# Fitting an antibody to a strand of photolyase

A glutamate sat in the middle of this site, on a strand that also offered a valine, a phenylalanine and backbone groups available for hydrogen bonds. It belonged to the alpha/beta domain of Escherichia coli deoxyribodipyrimidine photo-lyase, an enzyme that uses light to repair DNA. Every structure and binding outcome here came from computational prediction, not measurement.

The target: TTHLVWFRQDLRLHDNLALAAACRNSSARVLALYIATPRQWATHNMSPRQAELINAQLNGLQIALAEKGIPLLFREVDDFVASVEIVKQVCAENSVTHLFYNYQYEVNERARDVEVERALRNVVCEGFDDSVI

The starting antibody Fv: VH: QVQLQQSGPRLVRPSQTLSLTCAISGDSISNPFRRWSWIRQSPSRGLEWLGRTLSRSPLRNKYAVSVESRITVNPDTSRNQFTLQLNSVTPEDTALYYCARTDLEKYPSKVFDYWGQGTLVTVSS VL: QSALTQPASVSGSPGQSITISCTGTSSGDVRIEYVHWYQQHPDKAPKVLLYEVSKRPSGVSSRFSGSKSGNTASLTISGLQAEDQADYHCQSLDSNNYIVFGGGTKLTVL

Structure prediction before any mutation:
Amino acid sequence: TTHLVWFRQDLRLHDNLALAAACRNSSARVLALYIATPRQWATHNMSPRQAELINAQLNGLQIALAEKGIPLLFREVDDFVASVEIVKQVCAENSVTHLFYNYQYEVNERARDVEVERALRNVVCEGFDDSVI
Amino acid sequence: QVQLQQSGPRLVRPSQTLSLTCAISGDSISNPFRRWSWIRQSPSRGLEWLGRTLSRSPLRNKYAVSVESRITVNPDTSRNQFTLQLNSVTPEDTALYYCARTDLEKYPSKVFDYWGQGTLVTVSS
Amino acid sequence: QSALTQPASVSGSPGQSITISCTGTSSGDVRIEYVHWYQQHPDKAPKVLLYEVSKRPSGVSSRFSGSKSGNTASLTISGLQAEDQADYHCQSLDSNNYIVFGGGTKLTVL
Repeated sequence: TTHLVWFRQDLRLHDNLALAAACRNSSARVLALYIATPRQWATHNMSPRQAELINAQLNGLQIALAEKGIPLLFREVDDFVASVEIVKQVCAENSVTHLFYNYQYEVNERARDVEVERALRNVVCEGFDDSVI
Repeated sequence: QVQLQQSGPRLVRPSQTLSLTCAISGDSISNPFRRWSWIRQSPSRGLEWLGRTLSRSPLRNKYAVSVESRITVNPDTSRNQFTLQLNSVTPEDTALYYCARTDLEKYPSKVFDYWGQGTLVTVSS
Repeated sequence: QSALTQPASVSGSPGQSITISCTGTSSGDVRIEYVHWYQQHPDKAPKVLLYEVSKRPSGVSSRFSGSKSGNTASLTISGLQAEDQADYHCQSLDSNNYIVFGGGTKLTVL
């Protein structure tokens, strides 16, 4: 049994419902995934400072996850649509049985979540409402 | 001990709205690792999952394609309960209705571990 | 549900073993590795019997066992007893991650 946590904007270990679900009472192997979409970021007016902040968060996250025995897989693609295929590839390459993620609420991000669940025929997918207040 | 207690009318006229309530004891509807579903049973179709809700994210509700244009499942955190509304009913909606829980902490797969007692709803003139 | 096929009925005598099948369609729309089984006595709600093909919840007799082969999951009841007379339902996920149930199997103990 292999659990995959797909990190998006929730680059943290504590108070992370998807991570908690993947790690809870399980002897499953746990992997983490982040997919950078720089071209998509540019169309949403992401500043260079915001990109630097994300990179710093990713470095910290990778170290913290490694201390828990969880490798963080990093991928980069042009846009959200291409990221669906990356999730499929990572799941196939690592024999992933369960995919966990925290919901996103923007239109394009929600559409991506729906398409990923449709594309992953042999993976149990579960999203979590991890919104704060 | 977790218990799901159903209530609601047993006779509904065609074209009206079927409304049922599931009250939860021994657990919290606000628990983010729980999912709350409605399932119905008829002799011709067997068990049929209708939809489920989360406590805070109505946009993330999932509904079976067969009823998605007519169904709403609503959580009520203040009363620790959730409801089914099925609009524009026809006699084909006559069935035994159950509410049921999925516990993602105990079962990472989608298993229904607690069920309500069932409510037989007849749609007839 | 049309995605999971079960026999309509099965019968056996006390002490015998019987098997109930749950077969997904050839389209691959159903995830047989995640099949769950429910037992339902008359006028009662279904109760979890097995989950994820072969895993048994606490309190369920070891007389109930599960397996899969190809696109078919099987529930086996050994040492059949009168109280095993019930309806049995299988459940899984379709290709859209939605819940699907088999049509149900009525088990008669002769």

Numbering ran sequentially along each chain, with no antibody scheme. Each mutant was built on the best design so far, the reference, and compared with it.

## Around the central glutamate

We began with heavy-chain R35H + S57H + R60Q + L104M. Heavy-chain R35 had formed a salt bridge with that glutamate, target E126, and a hydrogen bond to the G127 backbone. The serine had bonded to target D129, the other arginine had engaged target Y103, Q104, R110 and D113, and the leucine had rested on target E126 and F128.

Predicted affinity fell sharply, and no reliable binding position emerged. Losing charge pairs with the target's acids was a plausible cause, though no single mutation could be blamed.

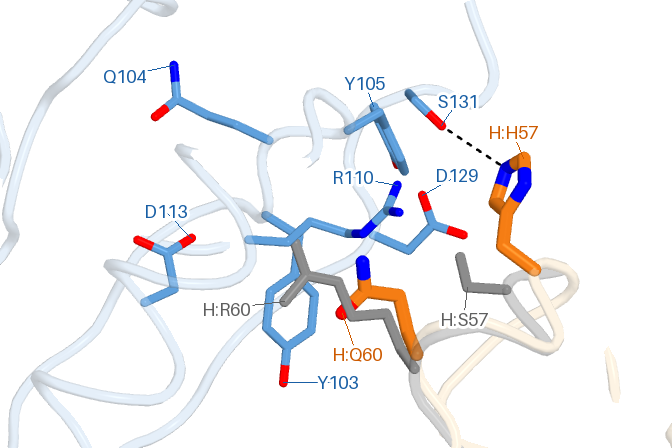
Heavy-chain R60Q and S57H near target Y103, R110, D113 and D129, with old side chains gray, new ones orange and target residues blue. Throughout, dashed lines are the polar contacts of just the one model drawn; the discussion ignores those that don't recur across predictions.

Next came heavy-chain F33I + L59D + K110E with light-chain R31Y. The phenylalanine had lain against target L17, A21 and F128, and the leucine had grazed R110. The lysine had bonded to target E126 and the C125 backbone, and the arginine to the backbone of L120, R121 and V123.

Predicted affinity fell, and the antibody's placement became uncertain. An acid facing target E126 may have been repelled, but the other mutations could also have contributed.

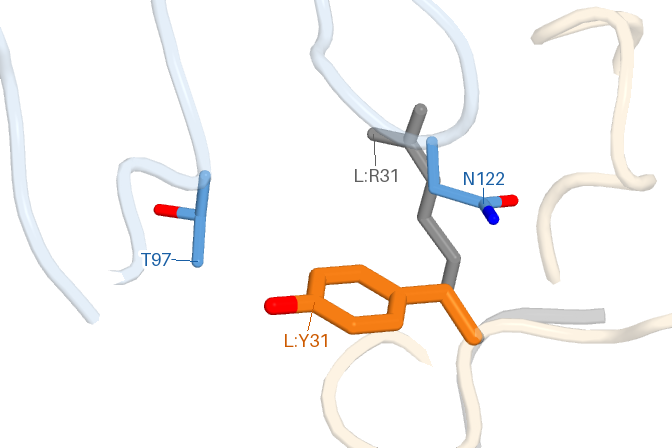
Light-chain R31Y with target T97 and N122, the old binder overlaid on the new pose.

Heavy-chain P32I + L54W + L104W was paired with light-chain E33H. The proline had touched target L17, and heavy-chain L104 had covered target E126 and F128. Heavy-chain L54 and light-chain E33 had only brushed target Y103 and N122, respectively.

The result was a large fall in predicted affinity, without a dependable complex. Perhaps the tryptophans needed more room than the surface allowed.

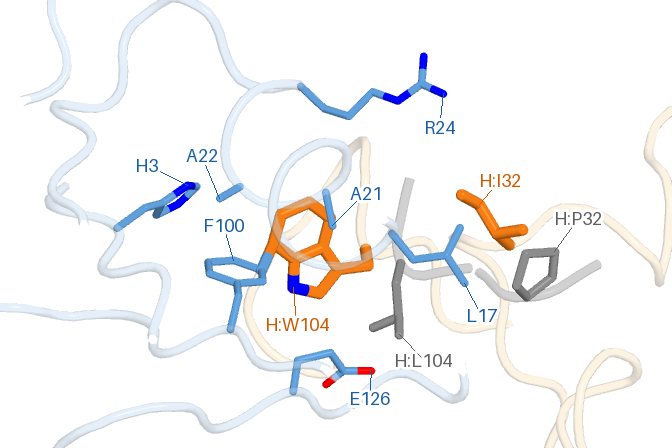
Heavy-chain L104W and P32I with target L17, A21, R24, F100 and E126.

Another mutant joined heavy-chain R35Y + R56K to light-chain S95Q + N97L. Heavy-chain R35 had held target E126 and G127, while heavy-chain R56 had bonded to the target backbone at D129 and S131. Both light-chain residues had skimmed the target around E117.

Predicted affinity stayed about level, but the antibody sat differently. The new tyrosine met target E76, the lysine's backbone met target N59, and the leucine met target V77. This said little about how well they suited the original site, and the reference stayed.

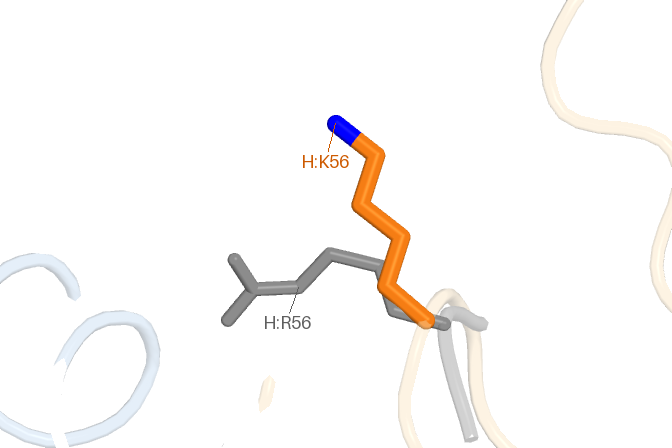
Heavy-chain R56K, the old binder overlaid on the new pose, with no target residue near enough to draw.

## The light chain beside the strands

Light-chain L93M changed a CDR-L3 residue that had leaned on target V124. Predicted affinity hardly moved, and the mutation was not kept. Methionine leaned on the same valine, suggesting that either hydrophobic side chain could serve.

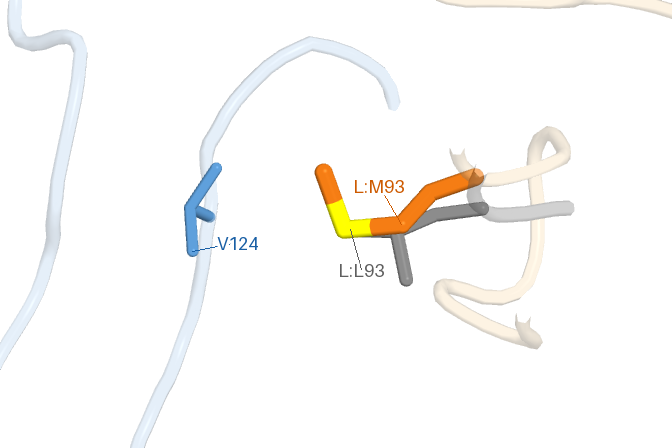
Light-chain L93M beside target V124.

In the same loop, light-chain N97F replaced an asparagine in faint contact with target E117, V123, V124 and C125. Predicted affinity fell steeply. There was no trustworthy structure to inspect, but a rigid ring probably did not fit there. Faint contact did not necessarily mean spare room.

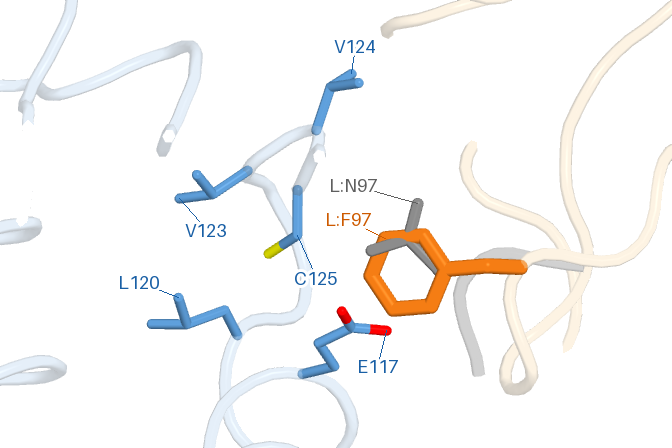
Light-chain N97F with target E117, L120, V123, V124 and C125.

Light-chain E52H altered a CDR-L2 residue that had just reached target H98. Predicted affinity was essentially unchanged, so the reference stood. Histidine remained equally peripheral, and small gains and losses elsewhere may have balanced.

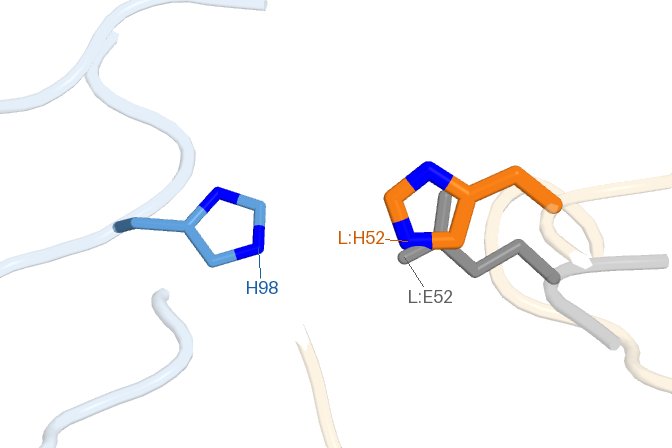
Light-chain E52H beside target H98.

## CDR-H1 and its neighbours

We then had heavy-chain F33M + R52W + S109H with light-chain S95Y. The phenylalanine had covered the target's hydrophobic patch of L17, A21 and F128. The others had made glancing contacts: the arginine with target Y103 and E126, the heavy-chain serine with H98, and the light-chain serine with E117, R118 and R121.

Predicted affinity fell a long way, leaving no convincing arrangement. Removing a well-packed ring while adding bulk elsewhere may have spoiled the fit.

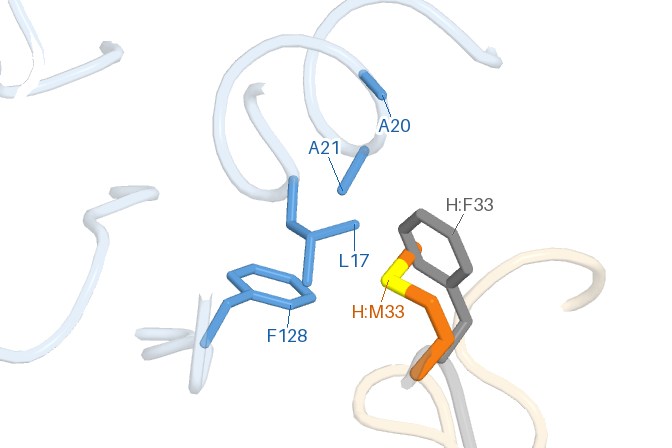
Heavy-chain F33M with target L17, A20, A21 and F128.

Heavy-chain R35T, on its own, replaced the arginine that had bonded to target E126 and the G127 backbone. A sharp fall in predicted affinity followed, and the antibody could not be placed reliably. Threonine, short and neutral, presumably could not replace those bonds. The earlier mutant with tyrosine here had held level, but in a different binding position.

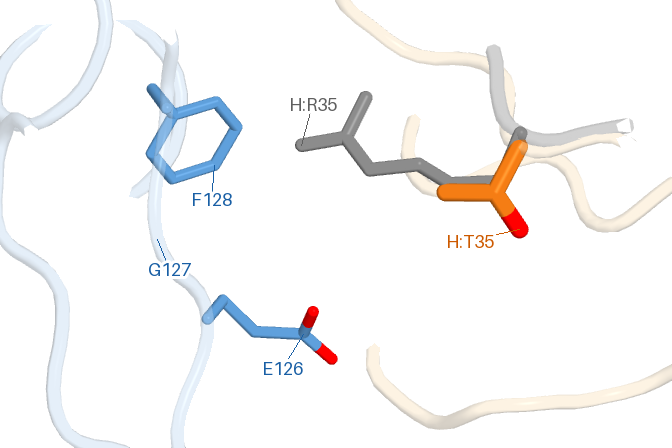
Heavy-chain R35T with target E126, G127 and F128.

## CDR-L1 and CDR-H3

Light-chain R31K exchanged the arginine that had bonded to the target backbone at L120, R121 and V123 and lain against the latter two. Predicted affinity rose, and this mutant became the reference.

Lysine kept the bonds to target L120 and V123, and light-chain N97 gained one to the target's C125 backbone. The smaller charged tip may have suited the loop's carbonyls while letting the light chain settle closer.

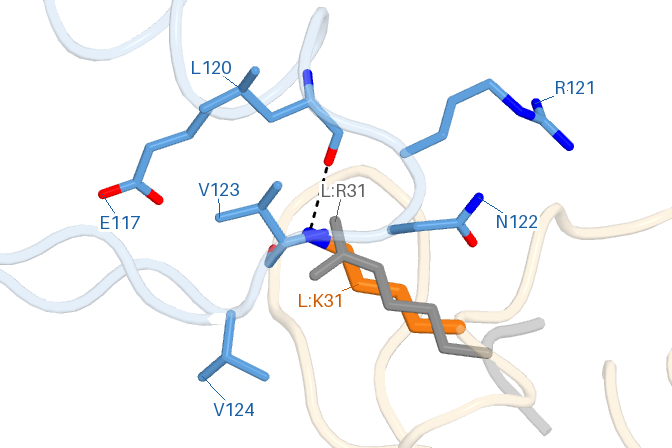
Light-chain R31K with target L120, R121, N122 and V123.

On that background came heavy-chain F33D + K110I with light-chain Y34I + S95W. The phenylalanine had covered the hydrophobic patch, and the lysine had held target C125 and E126. The tyrosine had bonded to the target backbone at T97 and N122 and lain along N122 to V124, while the serine had grazed E117 and R118.

Predicted affinity fell. The new heavy-chain residues scarcely reached target F128 and E126, and heavy-chain E105 lost target R24. Light-chain I34 still touched target V123 and V124, and the tryptophan found R121, but that apparently could not repay the lost packing and charge pairs.

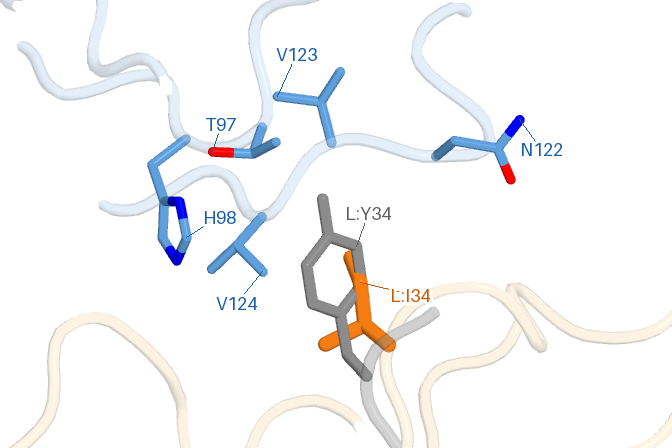
Light-chain Y34I with target T97, H98, N122, V123 and V124.

Heavy-chain E105D shortened the CDR-H3 acid that had paired with target R24. Predicted affinity held steady, and the reference was unchanged. Aspartate preserved the salt bridge, so chain length seemed to matter little.

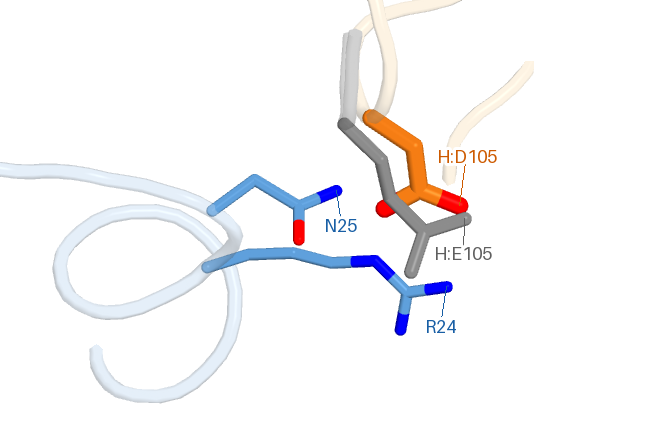
Heavy-chain E105D beside target R24 and N25.

## The target loop and the flanks of the site

Heavy-chain L59R + E105D was combined with light-chain Y34F + N97Q. The leucine had had no steady partner, and the glutamate had paired with target R24. The tyrosine had bonded to the target backbone at T97 and N122, and the asparagine at C125.

Predicted affinity rose, and all four mutations entered the reference. Light-chain F34 gave up the hydrogen bonds but nestled against target T97, H98 and N122 to V124. The longer light-chain Q97 bonded to the target backbone at E117 and V123 as well as C125. The aspartate kept target R24, while the new arginine came near the like-charged target R110. The light-chain pair seemed the likelier source of the gain, although neither mutation was tested alone.

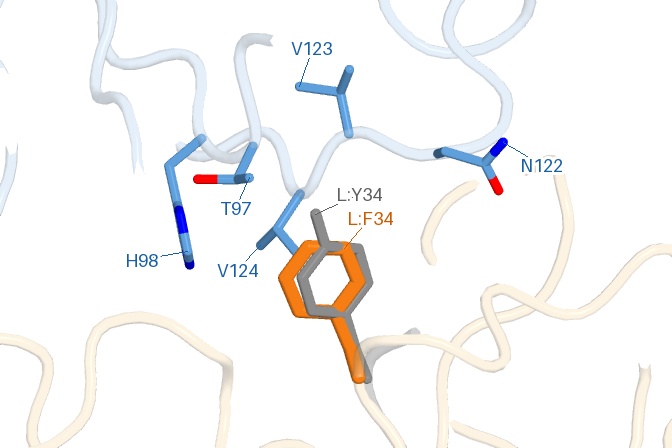
Light-chain Y34F with target T97, H98, N122, V123 and V124.

Light-chain E33D shortened a CDR-L1 acid that had lacked a consistent target contact. This brought a rise in predicted affinity and a new reference. Aspartate now rested against target N122, while heavy-chain R60 lost its packing with target R110. The shorter, less flexible side chain may have fitted the target loop more neatly.

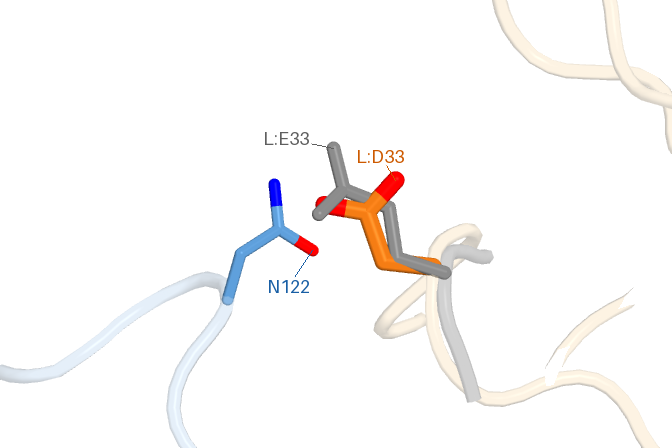
Light-chain E33D beside target N122.

Heavy-chain R59L + D105E then came with light-chain F34Y + Q97N, restoring the starting residues at those positions. The arginine had had no stable contact, and the aspartate had paired with target R24. The phenylalanine had covered target T97, H98 and N122 to V124, and the glutamine had bonded to E117, V123 and C125.

Predicted affinity fell heavily. The leucine made no steady contact either, and the glutamate kept the salt bridge. Tyrosine regained its hydrogen bonds but packed only against target V124, and asparagine reached only C125. That again pointed to the light-chain pair, although contacts with target D129 and H98 were also lost elsewhere.

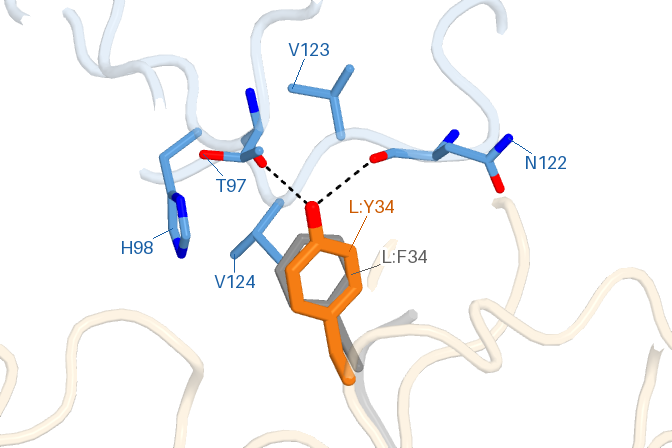
Light-chain F34Y with target T97, H98, N122, V123 and V124.

Heavy-chain D105E was also tried with light-chain K31R + F34Y + S95Y. The aspartate had paired with target R24, and the lysine had bonded to the L120 and R121 backbone. The phenylalanine had spanned target T97, H98 and N122 to V124, and the serine had brushed E117 and R118.

Predicted affinity fell far below the reference. The arginine shifted to target N122, light-chain Y34 packed less broadly, and light-chain Y95 met target R121. The glutamate touched target R24 without a salt bridge. A disturbed grip on the target loop was a reasonable explanation, but the mutations could not be separated.

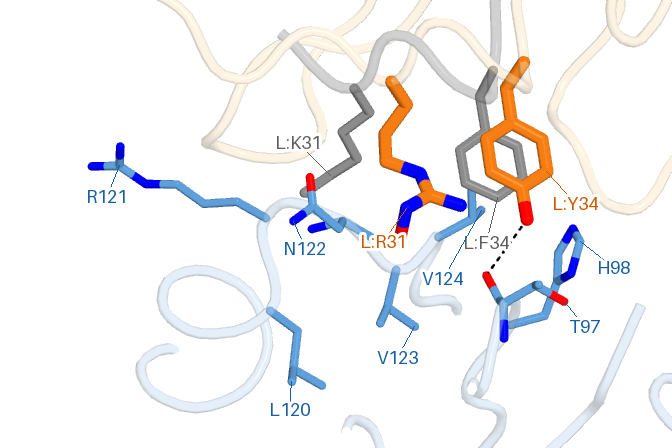
Light-chain F34Y and K31R with target T97, H98 and L120 through V124.

## The whole interface

The best design carried heavy-chain L59R + E105D and light-chain R31K + E33D + Y34F + N97Q. Its predicted affinity had risen far above the start, and its interface was modelled with confidence.

Its sequence: VH: QVQLQQSGPRLVRPSQTLSLTCAISGDSISNPFRRWSWIRQSPSRGLEWLGRTLSRSPRRNKYAVSVESRITVNPDTSRNQFTLQLNSVTPEDTALYYCARTDLDKYPSKVFDYWGQGTLVTVSS VL: QSALTQPASVSGSPGQSITISCTGTSSGDVKIDFVHWYQQHPDKAPKVLLYEVSKRPSGVSSRFSGSKSGNTASLTISGLQAEDQADYHCQSLDSNQYIVFGGGTKLTVL

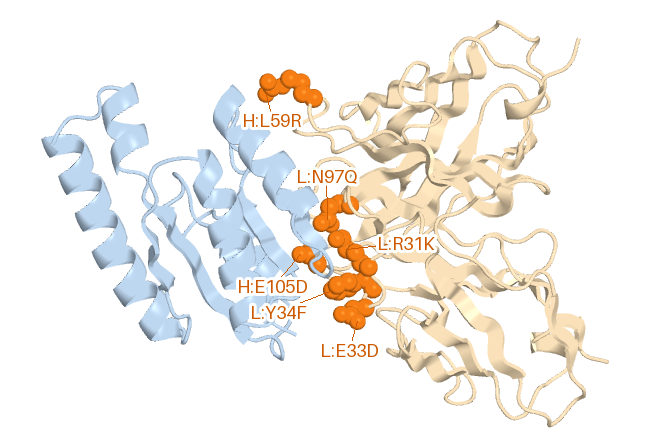
The whole final complex, with the target pale blue, the binder pale orange and side chains that differ from the start as orange spheres.

So what did this target want? The predictions favored positive side chains around target E126, supplied by heavy-chain R35, R52 and K110, with the most direct evidence for the first. They favored keeping heavy-chain F33 and L104 as hydrophobic cover around target F128, though these were only ever changed alongside other residues. Either acid at heavy-chain 105 could meet target R24.

On the light chain, they favored lysine at 31 for the target loop's backbone and aspartate at 33 beside target N122. Less separably, they favored phenylalanine at 34 for broad packing and glutamine at 97 for reaching the target backbone. Leucine or methionine served at light-chain 93.

The predictions argued against a short neutral residue at heavy-chain 35 and an aromatic ring at light-chain 97. They also disfavored combinations that stripped away charge pairs or added several bulky side chains at once.